# Changing a minibinder against an acyl-CoA thioesterase

The target is an acyl-CoA thioesterase from Halobacteria.

Target sequence: MDHPDLHYESAVEVRYSDLDTFGHVNNAVYATLCEEARVDYFRDVFDLGVHDISFVVARMELDYRKAIPDVGDVTIAVGITGFGRTSFTMGYELRYGDDVVATAETVQVAVDEAGEPIEVPTEWRDQVAAARTRADDA

Starting minibinder: SKFRFTLIVFAFADDYQEYGERIARDFIRHFRERGERRGYRLIDPEVEIEPYNGLVRITIPFVLERIN

Backbone model:
């Protein structure tokens, strides 16, 4: 594991419609894969549905390493790597088979119903720590 | 309501400018379409493409504005 904070794994399917005319995964699909992995993380780590968390993504950094050449599952190691007062950072490592095909980082800002920043729930720090401990013991 | 978003992409490319422009177009189209489905308009996209440590770095700040 090249990134110890990425203890949760999700598998997301690349489908034929995700391929470009050259048979490779369209560039923007990598962002969709990360979003799906983030939803899975929130559901499993925080026991929350996506509608239970209000946030906006303020920044995404994506590092392409290798093209995904075909349909099939992409395995995504994902986790929260840091907390600010109103924001939290998530990291992602995407694998196709044995190859790391991309890495990513997103920054999310917790928001109220009006879209104004609010503090990240303080209990999230403990929940993340517990999830990392469970992954270490597995 | 308006939300600022910054996308940063690093990629390998033989032709940094042309490949970077194609990546930028793919992402802008993707986020515009996604935003429209959610009631937001993508405005003021800017694209910066520059070399970075043997890669191309593509930076795309934009704004999502709620459609009333």
């Amino acid at each position: 594991m090249d990134h110890p904070d990425l203890h949760y794994e999700s598998a997301v399917e690349v489908r034929y419609s995700d391929l470009d005319t050259f048979g490779h995964v369209n560039n923007a699909v990598y962002a969709t894969l990360c979003e799906e992995a983030r939803v899975d993380y929130f559901r499993d780590v925080f026991d929350l549905g996506v509608h239970d968390i209000s946030f906006v993504v303020a920044r995404m950094e994506l590092d392409y390493r290798k093209a995904i050449p075909d349909v099939g599952d992409v395995t995504i190691a994902v986790g929260i790597t840091g907390f600010g007062r109103t924001s939290f950072t998530m990291g992602y490592e995407l694998r196709y088979g044995d190859d790391v095909v991309a890495t990513a980082e997103t920054v999310q800002v917790a928001v109220d119903e009006a879209g104004e920043p609010i503090e990240v729930p303080t209990e999230w720090r403990d929940q993340v720590a517990a999830a990392r401990t469970r992954a270490d013991d597995a | 309501s308006k939300f600022r978003f910054t996308l940063i992409v690093f990629a390998f490319a033989d032709d940094y400018q042309e490949y970077g422009e194609r990546i930028a177009r793919d992402f802008i189209r993707h986020f515009r379409e996604r935003g429209e489905r959610r009631g937001y308009r993508l405005i003021d996209p800017e694209v910066e493409i520059e070399p970075y440590n043997g890669l191309v770095r593509i930076t795309i700040p934009f704004v999502l504005e709620r459609i009333n």

Every structure and binding effect here is computed, not measured.

## 1. I8W, V9Y, H30I

Binder strand residues I8 and V9 touch target E61 and Y64 respectively, and helix residue H30 meets target A28. What follows from I8W, V9Y and H30I?

Predicted affinity decreases sharply. The mutant cannot be placed reliably, perhaps because larger rings disturb the backbone hydrogen bonds pairing this strand with target M60 and L62.

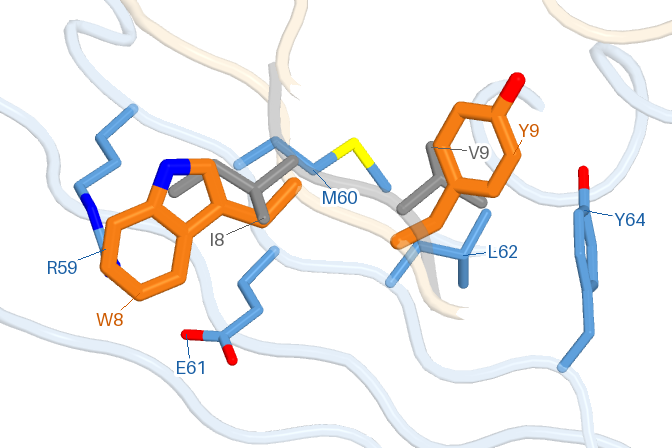
I8W and V9Y laid onto the earlier pose near target M60, L62 and Y64, with old side chains gray, new ones orange and target residues blue. Throughout, dashed lines are the polar contacts of just the one model drawn; a bond that most other predictions lack is treated as absent in the text.

## 2. L7I, I8L

Binder L7 rests against target M60, beside the strand-pairing I8. What if they trade identities?

The mutant is a poorer predicted binder. Its position is uncertain, so contacts cannot explain why.

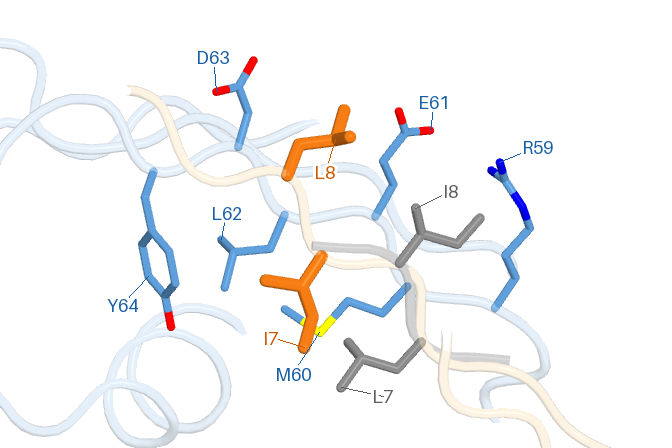
L7I and I8L laid onto the earlier pose along target R59 to Y64.

## 3. F5N, F10Y

Binder F5 touches target V57 and M60, while F10 lies across target E61 and D63. How do the more polar F5N and F10Y fare?

Together they are predicted to be neutral. N5 meets target A58, and Y10 adds a hydrogen bond to target E61. The start apparently does not depend on F5's ring.

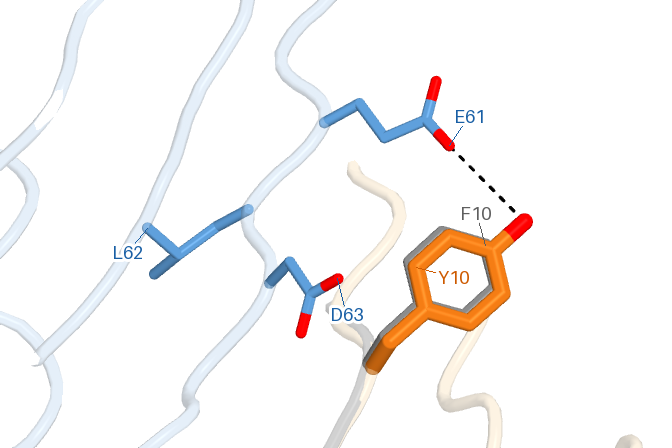
F10Y beside target E61 and D63.

## 4. F12D, D26S

Binder loop residue F12 has no steady partner, and helix residue D26 hydrogen-bonds to target N27. What do F12D and D26S do?

Predicted affinity is lower, and no dependable pose emerges. Serine may be too short to replace aspartate, though F12D could also matter.

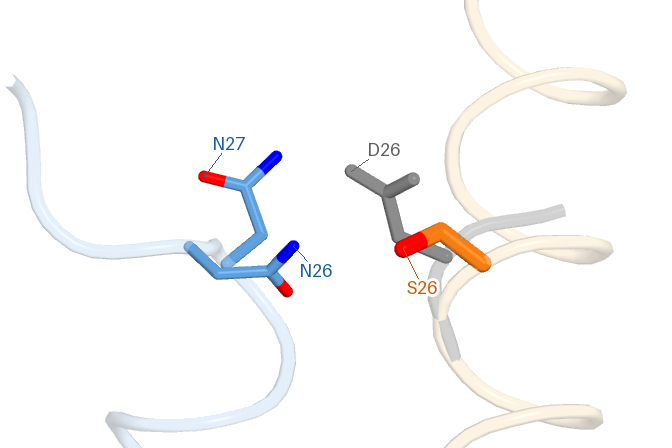
D26S near target N26 and N27.

## 5. F5I, F10P

Binder F10 also hydrogen-bonds through its backbone to target L62 and Y64. What happens with proline there and isoleucine replacing F5, the neighbor of target V57 and M60?

Predicted affinity is about unchanged, but the binder shifts. P10, lacking an amide hydrogen, simply leans on target Y64, and I5 grazes target M60. Several strand hydrogen bonds vanish, while a new one from binder R4 to target A58 may compensate.

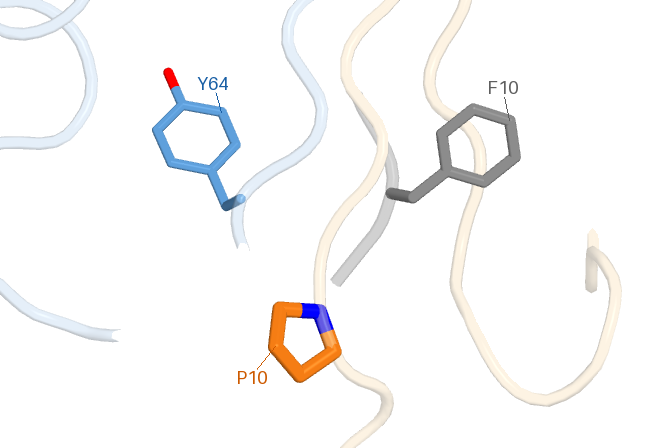
F10P near target Y64, with the old binder laid onto the new pose.

## 6. L7V, R34K

Binder L7 contacts target M60, and helix residue R34 forms a salt bridge with target E35. What comes of shortening both?

Predicted affinity increases greatly, and this mutant becomes the running best. V7 only brushes target M60 and L62, K34 keeps the bridge, and binder D26 settles against target N26 and N27. Binder F5 leaves target V57 and M60. Compact, strand-favoring valine may let the helix sit closer, but neither change is isolated.

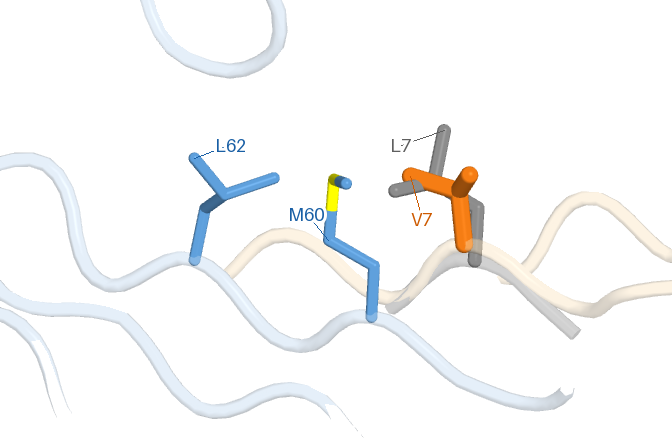
L7V beside target M60 and L62.

## 7. V9Y, A11W

Binder V9 touches target L62 and Y64, and A11 also meets that tyrosine. How would aromatic rings do at both positions?

The mutant is far inferior by the score and has no reliable pose. Space around target Y64 is probably limited.

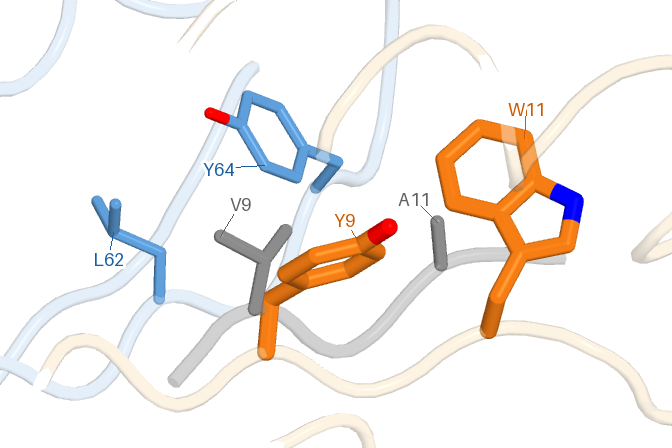
V9Y and A11W near target L62 and Y64.

## 8. A11R, Y19F

Binder A11 adjoins target Y64, and helix residue Y19 grazes target N27 and Y64. What about A11R with Y19F?

The pair is predicted to be strongly deleterious. R11 hydrogen-bonds to target N27, but F19 loses steady contact and binder I23 leaves target Y64. Crowding or the missing hydroxyl could outweigh the new bond.

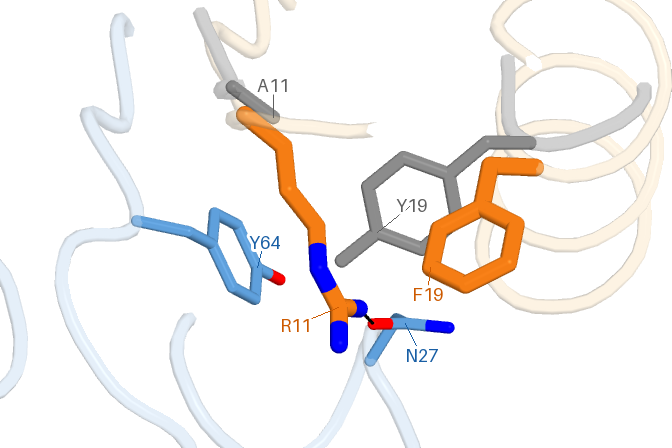
A11R and Y19F near target N27 and Y64.

## 9. F3Y, R22E, I23M

Binder F3 touches target V56, while on the helix R22 brushes target N27 and I23 meets target Y64. Where do F3Y, R22E and I23M lead?

They give a poorer predicted binder. Y3 keeps its partner and M23 adds target N27, but E22 has no steady contact and binder D26 leaves target N26. The acidic E22 might unsettle nearby D26.

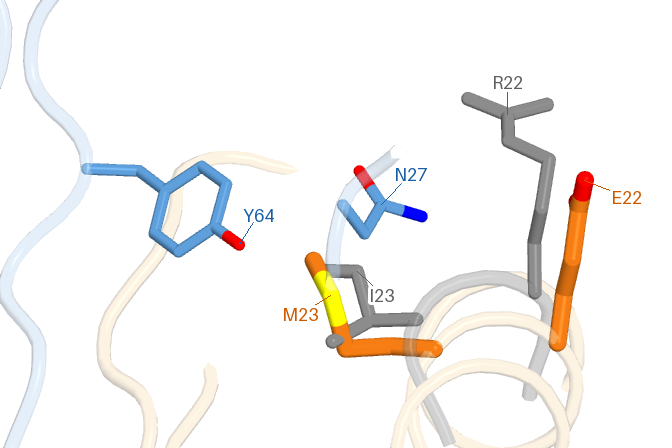
I23M and R22E near target N27 and Y64.

## 10. T6Q, V7L, F10R

Binder T6 pairs with the backbone of target A58 and M60, V7 grazes target M60 and L62, and F10 covers target E61 and D63. What is the effect of T6Q, V7L and F10R?

Predicted affinity is much lower. Yet Q6 hydrogen-bonds to target R59, L7 presses against target M60, and R10 forms salt bridges with both acids. Binder I23 loses target Y64, so restoring leucine may displace the helix.

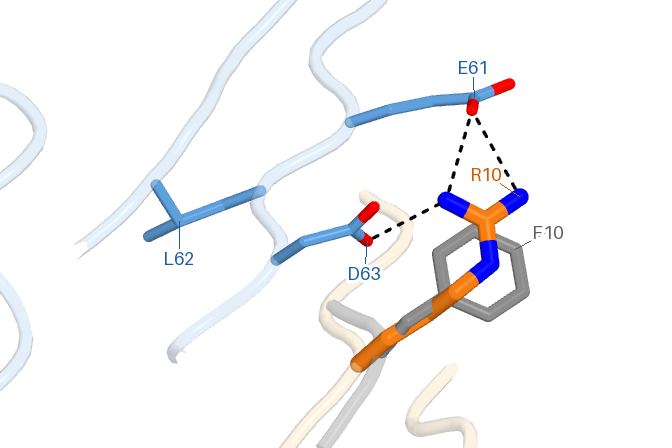
F10R beside target E61 and D63.

## 11. F10N, F27D

Binder F10 faces target E61 and D63, and helix residue F27 nestles against target N27, A28 and L62. What if both turn small and polar?

Predicted affinity decreases steeply. N10 hydrogen-bonds to both acids and D27 to target N27, but D27 misses target A28 and L62. Putting charge on that hydrophobic patch is a likely cost.

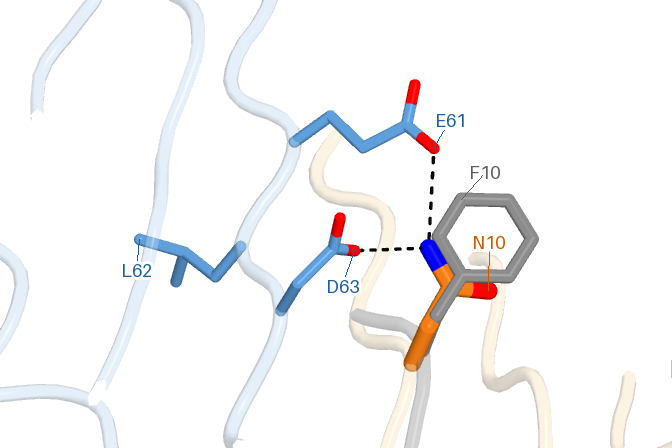
F10N beside target E61 and D63.

## 12. F5M, V7R

Binder F5 now touches target A58, and V7 lies lightly against target M60 and L62. How do the flexible methionine and arginine compare?

The mutant is a far poorer predicted binder, without a trustworthy pose. A long, charged residue 7 probably suits those nonpolar neighbors badly.

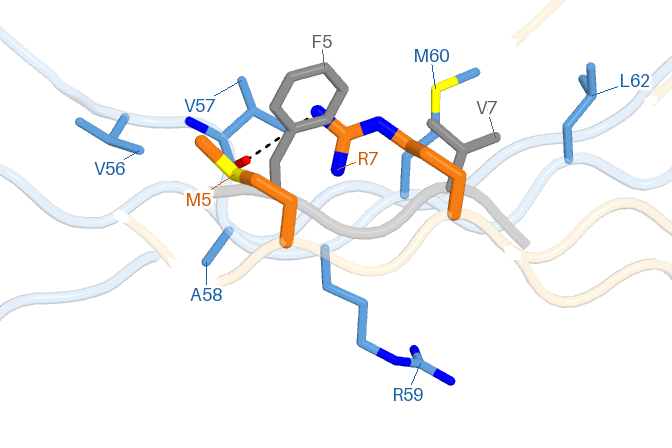
F5M and V7R near target A58, M60 and L62.

## 13. V9Y, A11L, K34F

Binder V9 and A11 flank target Y64, and K34 bridges to target E35. What do V9Y, A11L and K34F bring?

Predicted affinity is far lower, and placement is uncertain. Every V9Y mutant has behaved this way, suggesting crowding, though K34F also removes the bridging charge.

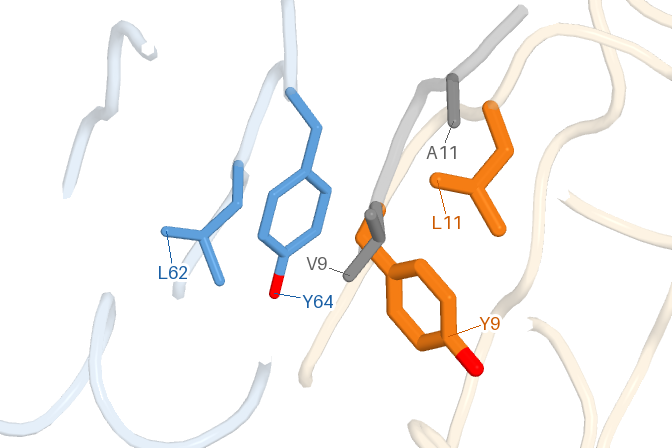
V9Y and A11L near target L62 and Y64.

## 14. F5L, R22Q, D26T

Binder F5 meets target A58, R22 grazes target N27, and D26 hydrogen-bonds to that asparagine's side chain and backbone. What results from F5L, R22Q and D26T?

The mutant is inferior by the score. L5 spans target V57 to R59, Q22 lacks a steady partner, and T26 touches only target A28. As with serine, losing aspartate's hydrogen bonds may be the cost.

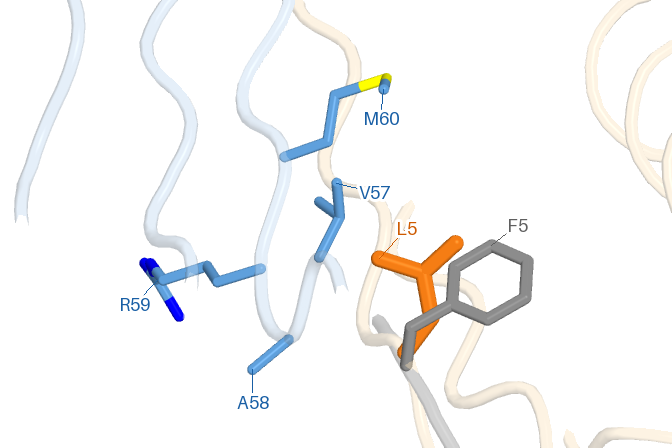
F5L beside target V57, A58 and R59.

## 15. V7I, F10M, F27M

Binder V7 brushes target M60 and L62, F10 covers target E61 and D63, and F27 meets target N27, A28 and L62. What about isoleucine and two methionines?

The combination is predicted to be neutral. I7 skims target M60, M10 retains strand pairing and target D63, and M27 keeps target A28. Staying nonpolar may suffice to offset the thinner contact.

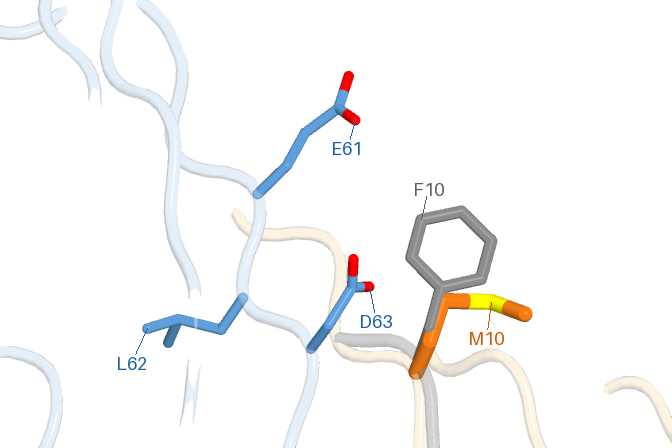
F10M beside target E61 and D63.

## 16. F3L, F10R, E48I

Binder F3 touches target V56, F10 faces target E61 and D63, and E48, on another strand, has no steady target contact. How do F3L, F10R and E48I fare?

Predicted affinity is higher, making this the running best. L3 and I48 have no steady target partners, while R10 bridges to both acids. Matching charge plausibly helps, which would point to T6Q or V7L as the trouble in mutant 10.

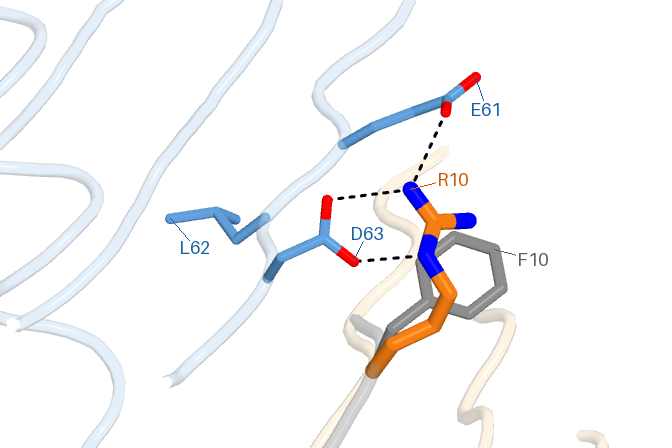
F10R beside target E61 and D63.

## 17. R10F, F27Y

Binder R10 bridges to target E61 and D63, and F27 touches target N27, A28 and L62. What follows from R10F with F27Y?

Predicted affinity decreases. Y27 adds contact with target A31 and hydrogen bonds to target Y64 and the backbone of N27. These apparently cannot repay the lost salt bridges, or the hydroxyl carries its own burial cost.

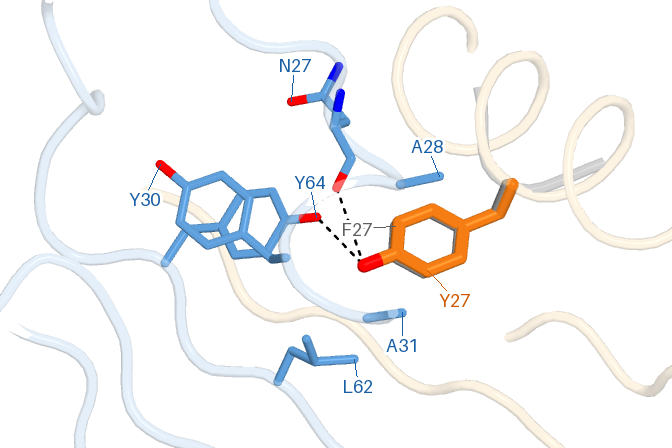
F27Y among target N27, A28, A31, L62 and Y64.

## 18. F5K, V7W

Binder F5 rests on target A58, and V7 skims target M60 and L62. How do lysine and tryptophan perform there?

They are predicted to be highly deleterious. K5 grazes target V57 and A58, and W7 contacts target M60, while binder I23 and D26 lose contacts. Bulk at position 7 again seems to disturb the helix.

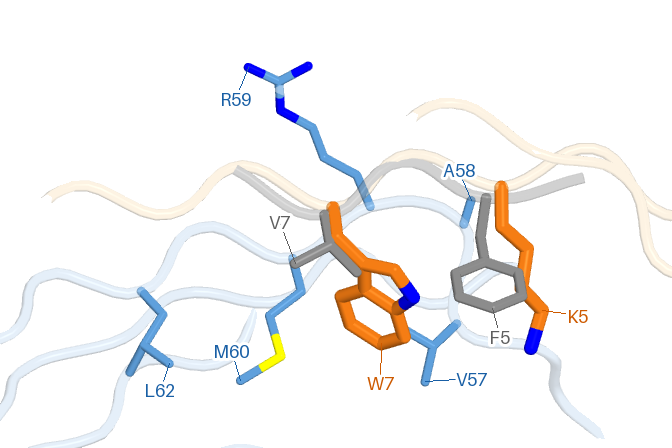
F5K and V7W near target V57, A58 and M60.

## 19. F12P, I58V

Binder loop residue F12 brushes target Y64, and I58, on another strand, has no steady target contact. What do F12P and I58V do?

The mutant is a better predicted binder and is kept. P12 grazes target Y64 and R65, and V58 stays off the interface. Binder Y19 gains a hydrogen bond to target N27 and R22 reaches target F22, though I23 leaves target Y64. Proline may stiffen the loop, but its share is unknown.

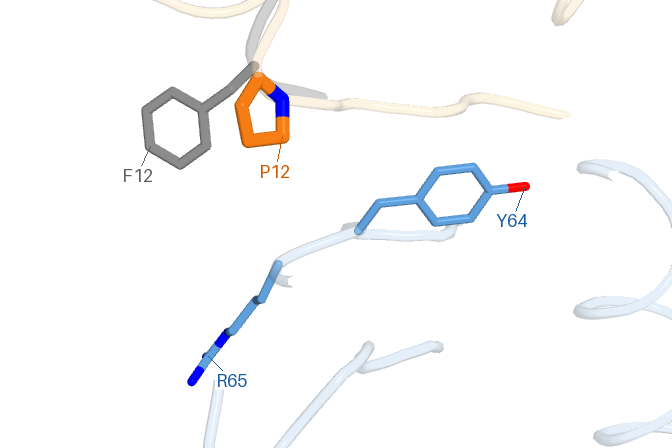
F12P near target Y64 and R65.

## What this target wants

The overall best carries L7V, R34K, F3L, F10R, E48I, F12P and I58V, and its predicted affinity is far higher than the start's.

Final minibinder: SKLRFTVIVRAPADDYQEYGERIARDFIRHFREKGERRGYRLIDPEVIIEPYNGLVRVTIPFVLERIN

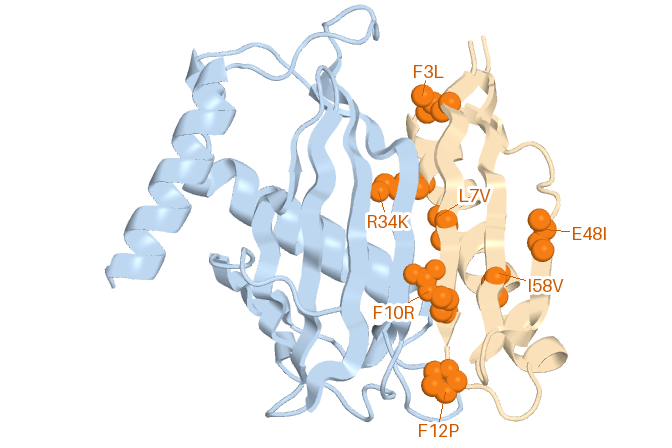
The final complex, with target pale blue, binder pale orange and changed side chains as orange spheres.

The predictions favor a binder strand whose positions 6, 8 and 10 pair with the target backbone from A58 to Y64. They favor compact side chains at binder positions 7, 9 and 11, arginine at 10 facing target E61 and D63, and possibly proline at 12.

On the binder helix, they favor Y19 and D26 hydrogen-bonding to target N27, a hydrophobic residue 27 over target A28 and L62, and a positive residue 34 opposite target E35.

They disfavor bulk at binder positions 7, 9 and 11, charge at 27, and giving up D26. Because changes always came in groups, these preferences remain inferences, and added hydrogen bonds did not reliably raise predicted affinity.